Tuning an antibody Fv against a Nitrincola DUF1318 protein

The target is a DUF1318 domain-containing protein from Nitrincola: MLHSSQRYLWVLLLLLLSLPAWAQSLDQAKSQGLVGEQLNGYVGIVTRSPSNELRALVTDVNQKRRALYQRSAQDASVALDVFEARAGQRLQERARPGEYIQDANGQWRRK

The starting Fv, with heavy (HC) and light (LC) chains each numbered sequentially: VH: EVQLVQSGAEVKKPGESLKISCKGSGYTFTDEYIGWVRQMPGKGLEWMGIINPSKNPKRYSPSFQGQVTISADKSITTAYLQWSSLKASDTAMYYCARDEGFFNFIGMDLWGQGTLVTVSS VL: DIVMTQTPLSSPVTLGQPASISCRSSQSFDPYHGLFGFSWLQQRPGQPPRLLIYEGSDLFSGVPDRFSGSGAGTDFTLKISRVEAEDVGVYYCMQGLHFPFTFGGGTKVEIK

A model of the two together, with the target as the first chain:
Amino acid sequence: MLHSSQRYLWVLLLLLLSLPAWAQSLDQAKSQGLVGEQLNGYVGIVTRSPSNELRALVTDVNQKRRALYQRSAQDASVALDVFEARAGQRLQERARPGEYIQDANGQWRRK
Amino acid sequence: EVQLVQSGAEVKKPGESLKISCKGSGYTFTDEYIGWVRQMPGKGLEWMGIINPSKNPKRYSPSFQGQVTISADKSITTAYLQWSSLKASDTAMYYCARDEGFFNFIGMDLWGQGTLVTVSS
Amino acid sequence: DIVMTQTPLSSPVTLGQPASISCRSSQSFDPYHGLFGFSWLQQRPGQPPRLLIYEGSDLFSGVPDRFSGSGAGTDFTLKISRVEAEDVGVYYCMQGLHFPFTFGGGTKVEIK
Repeated sequence: MLHSSQRYLWVLLLLLLSLPAWAQSLDQAKSQGLVGEQLNGYVGIVTRSPSNELRALVTDVNQKRRALYQRSAQDASVALDVFEARAGQRLQERARPGEYIQDANGQWRRK
Repeated sequence: EVQLVQSGAEVKKPGESLKISCKGSGYTFTDEYIGWVRQMPGKGLEWMGIINPSKNPKRYSPSFQGQVTISADKSITTAYLQWSSLKASDTAMYYCARDEGFFNFIGMDLWGQGTLVTVSS
Repeated sequence: DIVMTQTPLSSPVTLGQPASISCRSSQSFDPYHGLFGFSWLQQRPGQPPRLLIYEGSDLFSGVPDRFSGSGAGTDFTLKISRVEAEDVGVYYCMQGLHFPFTFGGGTKVEIK
């Protein structure tokens, strides 16, 4: 029979194991070369063999970015695609050395 | 030199109208937004609203909607803040500021010197 | 509206010692976006505000490197590694990503 303190330790460990892996991980996916910043302000998948978790992360990030870009473009009274391109430019400028960015030809390059 | 120069201090009575100005120079005025910020005596900064001078779309903080009018005249590179009927509670310092980066990624990178507005009987 | 909560309200500091100012936002700026419009402003006595730090950590042109910014999500920090007499004033965080734009309440830095 487990001691009371060990029972709480196992419960805490199980709760930690249930945390969503994608909640930690856009920066991690960029640093691992799995994804990169596209010219249009959205994350693109670089790896040829993306996991289901990676695809879910990218979908979630891009949905949240789209909502932000739509609101911000409306507030700035500019076309959405103009705002997206400007955001993409800034995101690529801020990418860290070794992270992927997409060029005008659609090719991935490390910074 | 890149700068925003505001009109001089104003002393007014309640009920009077007022229009203060903010002239931009040394950059392409129509490429950047101009925002207005209030600072009441001894208080912090309050964002009032913003204008795109190229086509004059403008947005106000909800607290200032209907209280002031923001405008611009791009032919003389000037933005304006105006009241139709001043109140004593309008006594404050008013700043204009440019938002470099247009999409507000950098924030307010250039500030006018301020215009002190005093409204008293 | 996004509420920006600064602490402390006042930070008396011995000349040459470090200062640290916190800003907490009511909403996360950047858990998934990679962009945030978070900045720090300085207002010296009798002067207009000036930009110090943009995008949370980038030093604006002409600002001394004793200023640094850090943070992500809802929690941001401005540090002055060694306070000088010219650093006296009020410091504001600002968010310029979600309309309406908002400032923190300010933190007064003063020499004790």

All structures and binding outcomes here are predictions, with no experimental measurements behind them.

Design 1, LC tyrosine 32 to lysine plus LC aspartate 58 to tryptophan, leaves the Fv a weaker predicted binder than the starting design, our template. In the template, Tyr32 in CDR-L1 rests against target Val61 and Lys64, while Asp58 in CDR-L2 forms a salt bridge with target Arg94. The variant cannot be placed reliably, so its contacts are unknown, but losing either the ring or the acid could be costly.

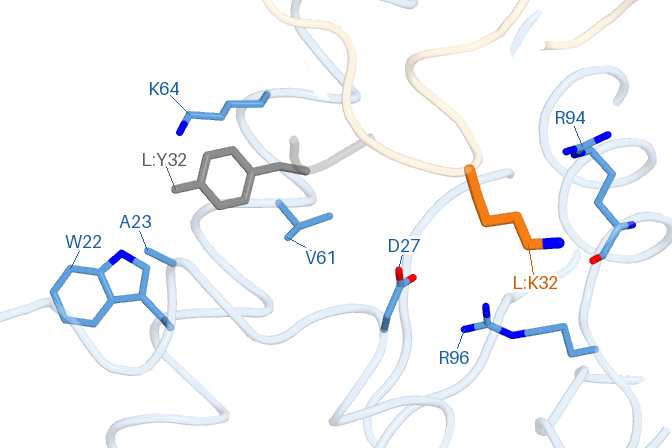
LC tyrosine 32 to lysine, overlaid on the template's pose near target Val61 and Lys64, with the old side chain gray, the new one orange and target residues blue. The close-ups each come from a single predicted structure, whose polar contacts are dashed; the text follows the consensus of the predictions, so the two can differ.

Design 2 combines LC tyrosine 32 to lysine, glutamate 55 to glutamine and histidine 98 to methionine: predicted binding deteriorates sharply. Glu55 in CDR-L2 pairs with target Arg90 and Arg94, and neutral glutamine cannot supply those salt bridges. His98 in CDR-L3 only grazes target Leu68. The missing charge is a reasonable suspect, but three substitutions and another uncertain pose leave the cause open.

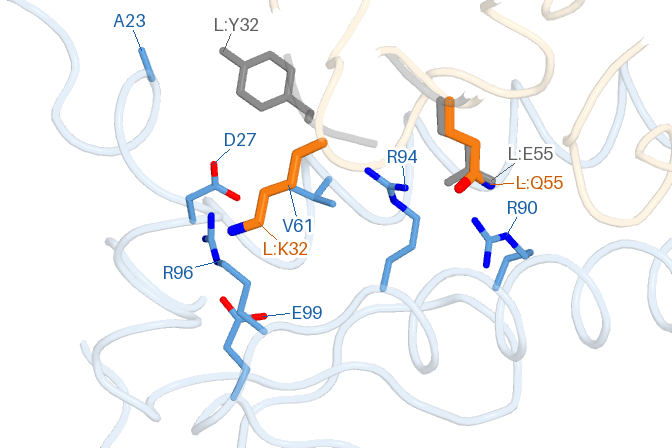
LC tyrosine 32 to lysine and glutamate 55 to glutamine, overlaid on the template's pose near target Val61, Arg90 and Arg94.

For design 3, LC leucine 35 to asparagine, we'd expect binding about on par with the template's. This CDR-L1 leucine sits against target Ala87 and Leu91, whereas the polar asparagine finds no lasting partner. Neighboring LC Phe36 picks up target Leu91, which may compensate. The template stays as it is.

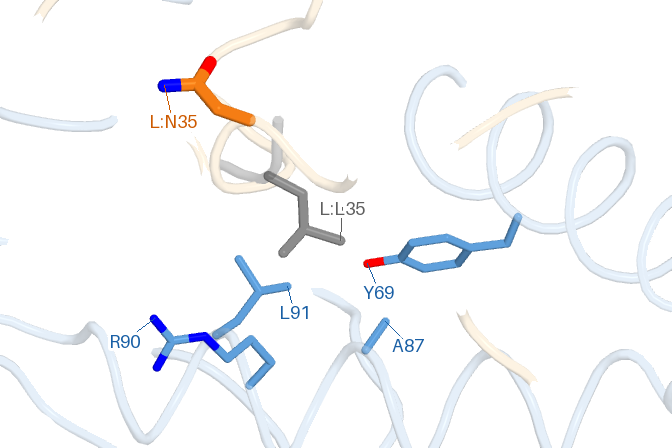
LC leucine 35 to asparagine, with target Tyr69, Ala87, Arg90 and Leu91.

Design 4, HC tyrosine 33 to phenylalanine with HC phenylalanine 105 to valine, gives a weaker predicted binder. Tyr33 in CDR-H1 hydrogen bonds to the backbone of target Ala76, and Phe105 in CDR-H3 lies across target Phe83, Arg86 and Arg90. One substitution removes a hydroxyl and the other a broad aromatic surface. Either might matter, and there is no dependable pose to consult.

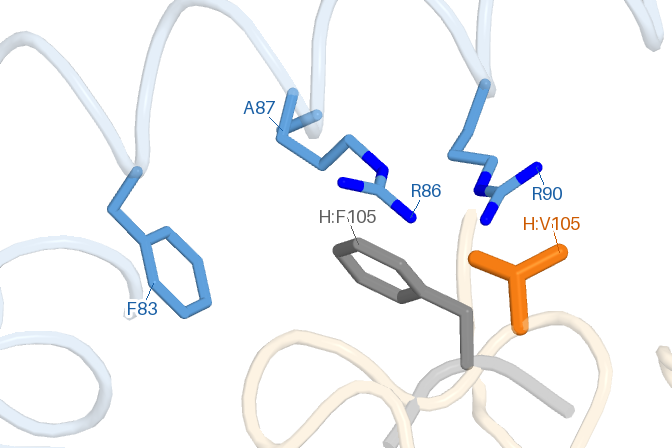
HC phenylalanine 105 to valine, with target Phe83, Arg86, Ala87 and Arg90.

Design 5 is LC tyrosine 32 to arginine alone: modelled binding falls below the template's. Arginine gains a salt bridge to target Asp60 but gives up the packing against Val61 and Lys64, and LC His33 loses target Leu68. The ring's fit against this helical surface seems to be worth more than the new charge pair.

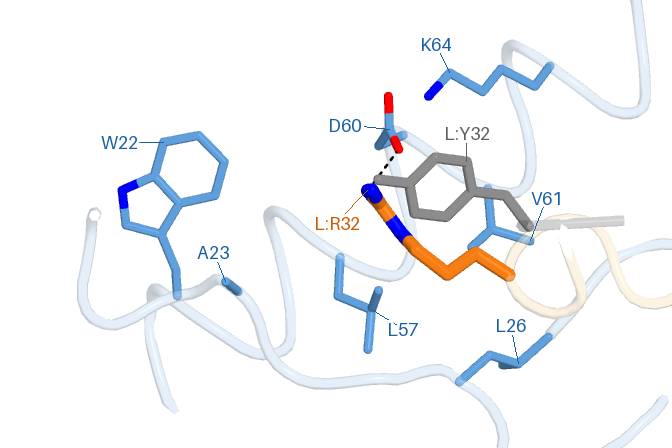
LC tyrosine 32 to arginine, with target Asp60, Val61 and Lys64.

For design 6, LC phenylalanine 99 to leucine, we'd expect stronger binding than the template's. Both side chains contact target Asp75 from CDR-L3, so the local contacts explain little. Elsewhere, HC Phe102 moves from target Val78 to Asp75, and LC Glu55 adds a backbone hydrogen bond with target Arg94. The smaller leucine may let the loops settle differently. This becomes the template.

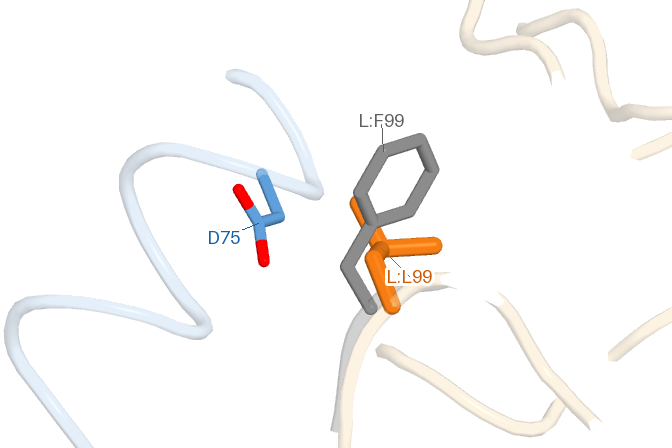
LC phenylalanine 99 to leucine, beside target Asp75.

Design 7 repeats LC leucine 35 to asparagine and leaves the Fv a weaker predicted binder. In this template the leucine nestles among target Tyr69, Ala87, Arg90 and Leu91, while asparagine merely brushes Arg94. LC Phe36 again reaches target Leu91, but LC His33 loses a backbone hydrogen bond with target Arg65. The leucine apparently does more here than in design 3, so the same substitution costs more.

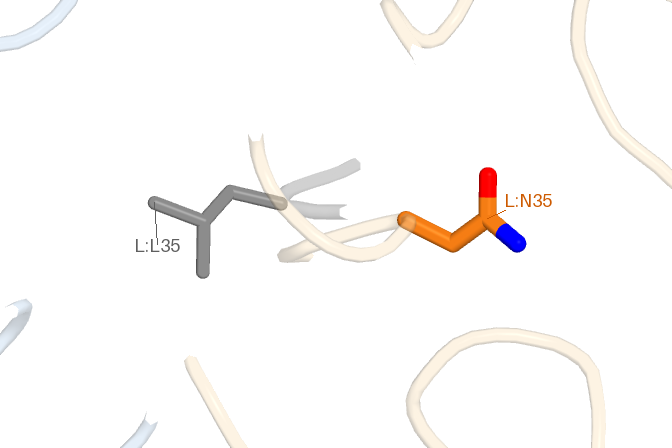
LC leucine 35 to asparagine, with the template overlaid on the new pose and no target residue near enough to draw.

Design 8 is LC histidine 98 to arginine: predicted binding weakens. The template's histidine hydrogen bonds to target Arg71. Its replacement touches that arginine too, but brings two positive charges together, and repulsion is the likely problem. HC Tyr33 and Arg59 also lose hydrogen bonds to the target backbone at Ala76 and Gln74, respectively.

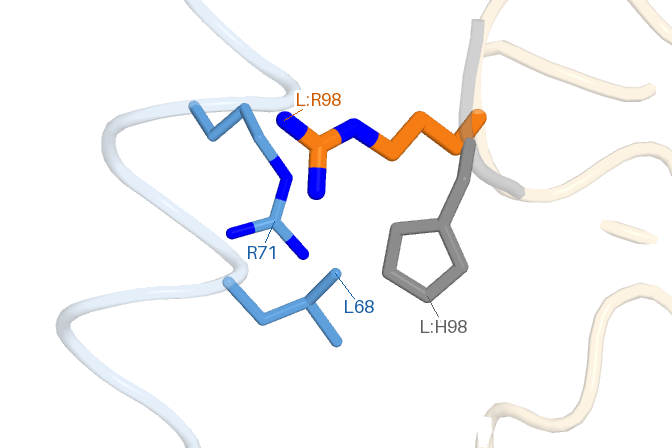
LC histidine 98 to arginine, with target Leu68 and Arg71.

For design 9, HC phenylalanine 103 to glycine, we'd expect tighter binding than the template's. The CDR-H3 ring contacts target Val78, Val82, Phe83 and Arg86, and glycine keeps none of that. In exchange, HC Glu100 forms a salt bridge with target Arg86, HC Phe105 settles against the same arginine, and LC Leu97 gains a backbone hydrogen bond with target Arg71. Extra room or flexibility plausibly helps the neighbors engage, so even a residue rich in contacts can be worth replacing. This is the new template.

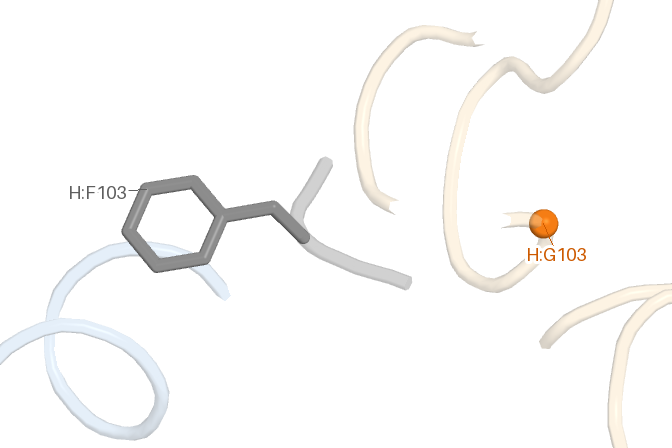
HC phenylalanine 103 to glycine, with the previous template overlaid on the new pose and no target residue near enough to draw.

Design 10, HC phenylalanine 102 to leucine, makes a much weaker predicted binder. Phenylalanine spans target Asp75 and Ala76, whereas leucine holds only Ala76. The newly gained bonds to target Arg86 and Arg71 disappear, as does a hydrogen bond from HC Arg59 to target Ser77. Such scattered losses suggest that the ring braces the surrounding interface.

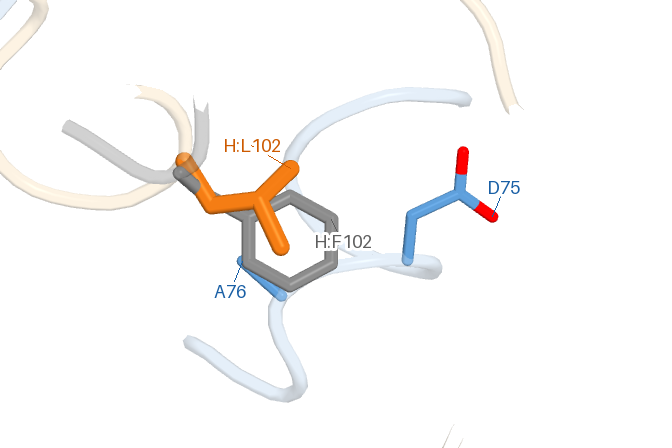
HC phenylalanine 102 to leucine, with target Asp75 and Ala76.

Design 11 is LC glycine 34 to leucine: computed binding holds roughly steady. Glycine in CDR-L1 scarcely reaches target Arg65 and Leu91, while leucine makes a proper hydrophobic contact with Leu91. There appears to be room for a side chain, but no clear benefit follows and the template is unchanged.

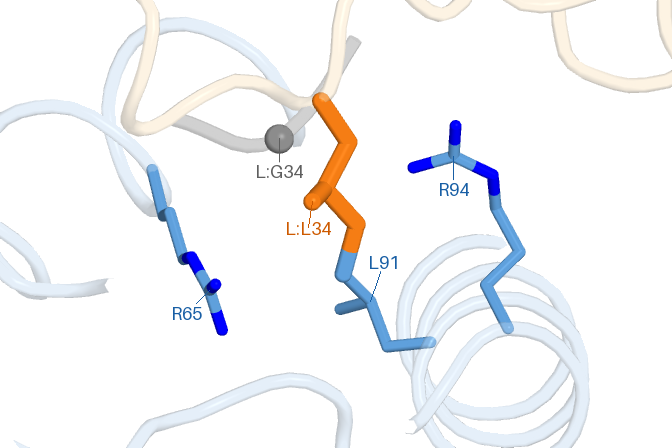
LC glycine 34 to leucine, with target Arg65, Leu91 and Arg94.

For design 12, combining HC asparagine 104 to tryptophan, LC glycine 34 to leucine and LC aspartate 58 to glutamate, we'd expect stronger binding. The CDR-H3 asparagine contacts only target Phe83, while tryptophan also covers Leu68, Tyr69 and Ser72 and hydrogen bonds to the serine. LC Leu34 lies against target Arg65 and Leu91. The longer acid at LC 58 moves its salt bridge from target Arg94 to Arg90, still touching Arg94. Extra buried surface may help, but no single substitution can take the credit. All three enter the template.

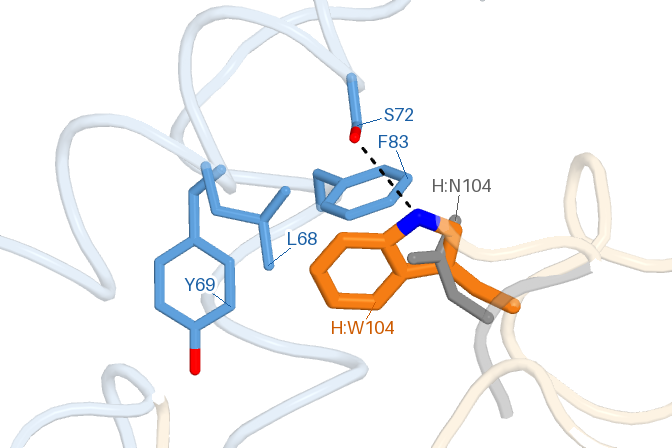
HC asparagine 104 to tryptophan, with target Leu68, Tyr69, Ser72 and Phe83.

Design 13, with HC phenylalanine 105 to arginine, LC aspartate 30 to asparagine and LC glutamate 58 to aspartate, leaves a far weaker predicted binder. Aromatic packing against target Phe83, Arg86 and Ala87 dwindles to a glancing contact with Arg86, and HC Glu100 loses its salt bridge. LC position 30 has no stable partner either way, and LC Asp58 pairs with target Arg90 and Arg94. I suspect the positive charge placed beside an arginine-rich helix, though it is not tested alone.

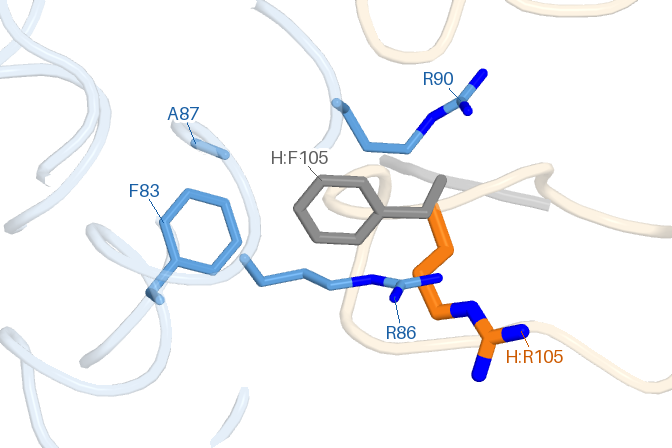
HC phenylalanine 105 to arginine, with target Phe83, Arg86, Ala87 and Arg90.

Design 14 is HC arginine 59 to tyrosine in CDR-H2: predicted binding declines. Both residues lean against target Asp75 and hydrogen bond to its backbone, although HC Pro57 loses touch with target Ser77. Arginine's charge may suit the nearby aspartate better, but the contacts offer little explanation.

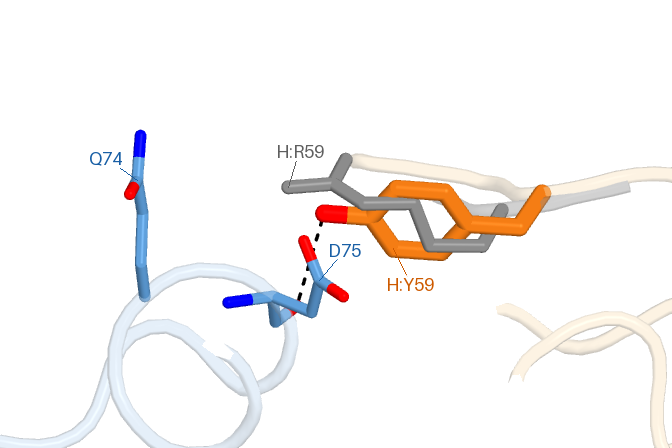
HC arginine 59 to tyrosine, with target Gln74 and Asp75.

For design 15, HC glycine 101 to phenylalanine with HC tryptophan 104 to valine, we'd expect weaker binding than the template's. The new CDR-H3 ring covers target Phe83 and Arg86, which glycine hardly reaches, while valine keeps only Phe83 of tryptophan's partners. LC His33 loses a hydrogen bond to target Asp27, and LC Phe36 and Glu58 lose their interactions with target Arg90. The pair may shift how the Fv sits, but their effects cannot be separated here.

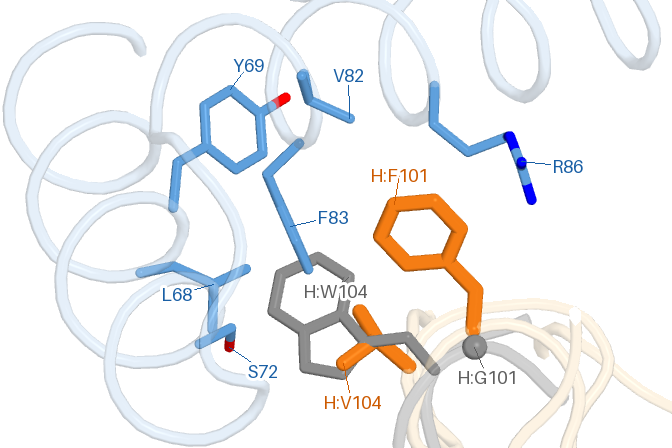
HC glycine 101 to phenylalanine and tryptophan 104 to valine, with target Leu68, Tyr69, Ser72, Phe83 and Arg86.

Design 16, HC tryptophan 104 to valine with LC leucine 35 to asparagine, leaves the Fv a stronger predicted binder. Valine again contacts only target Phe83, and LC Glu58 again loses its salt bridge. LC Leu35 by now just skims target Arg94, so an unengaged asparagine sacrifices little. Meanwhile, LC Pro31 meets target Lys64, LC His33 gains a backbone hydrogen bond with target Arg94, and LC Phe36 takes over target Tyr69. Together the substitutions may let CDR-L1 seat more closely, and both join the template.

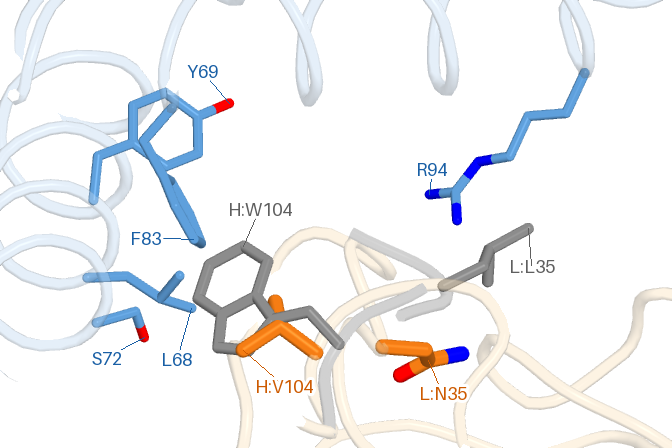
HC tryptophan 104 to valine and LC leucine 35 to asparagine, with target Leu68, Tyr69, Ser72, Phe83 and Arg94.

Design 17 is HC phenylalanine 105 to tyrosine: modelled binding deteriorates versus the template. Phenylalanine contacts target Phe83, Arg86, Ala87 and Arg90, while tyrosine retains only Arg90. The HC Glu100 salt bridge breaks, and LC Phe36 leaves target Tyr69 and Arg90. This spot seems to accommodate the added hydroxyl poorly.

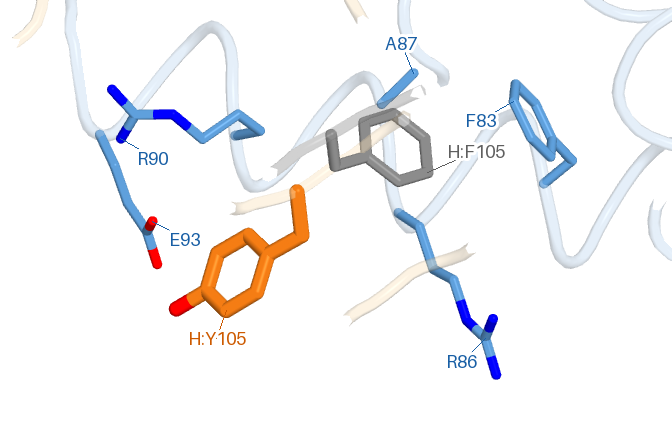
HC phenylalanine 105 to tyrosine, with target Phe83, Arg86, Ala87 and Arg90.

The best overall is design 16: VH: EVQLVQSGAEVKKPGESLKISCKGSGYTFTDEYIGWVRQMPGKGLEWMGIINPSKNPKRYSPSFQGQVTISADKSITTAYLQWSSLKASDTAMYYCARDEGFGVFIGMDLWGQGTLVTVSS VL: DIVMTQTPLSSPVTLGQPASISCRSSQSFDPYHLNFGFSWLQQRPGQPPRLLIYEGSELFSGVPDRFSGSGAGTDFTLKISRVEAEDVGVYYCMQGLHLPFTFGGGTKVEIK

Relative to the start, it carries HC Gly103 and Val104, plus LC Leu34, Asn35, Glu58 and Leu99. Its predicted binding is far better, and its interface is modelled with confidence.

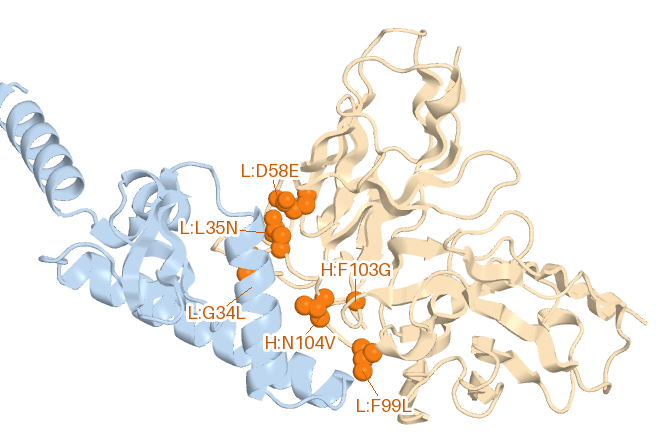
The final complex, with the target pale blue, the binder pale orange and side chains that differ from the start as orange spheres.

Against this largely helical site, the predictions favor well-placed aromatic rings: HC Phe102 on target Asp75 and Ala76, HC Phe105 on target Phe83, Arg86, Ala87 and Arg90, and LC Tyr32 around target Asp60, Val61 and Lys64. LC Leu34 and Phe36 add hydrophobic cover around target Leu91. Less bulk is favored at HC 103 (glycine) and LC 99 (leucine). The preferences at HC 104 and LC 35 depend on their surroundings, with valine and asparagine doing best as a pair.

The predictions also favor acids facing the target's arginines, with HC Glu100 at target Arg86 and LC Glu55 at target Arg90 and Arg94. Hydrogen bonds come from HC Tyr33 and Arg59 along target Asp75 to Ser77, and from LC His98 to target Arg71. They argue against positive charge at LC 32, LC 98 and probably HC 105, against leucine at HC 102, and against tyrosine at HC 59 or HC 105.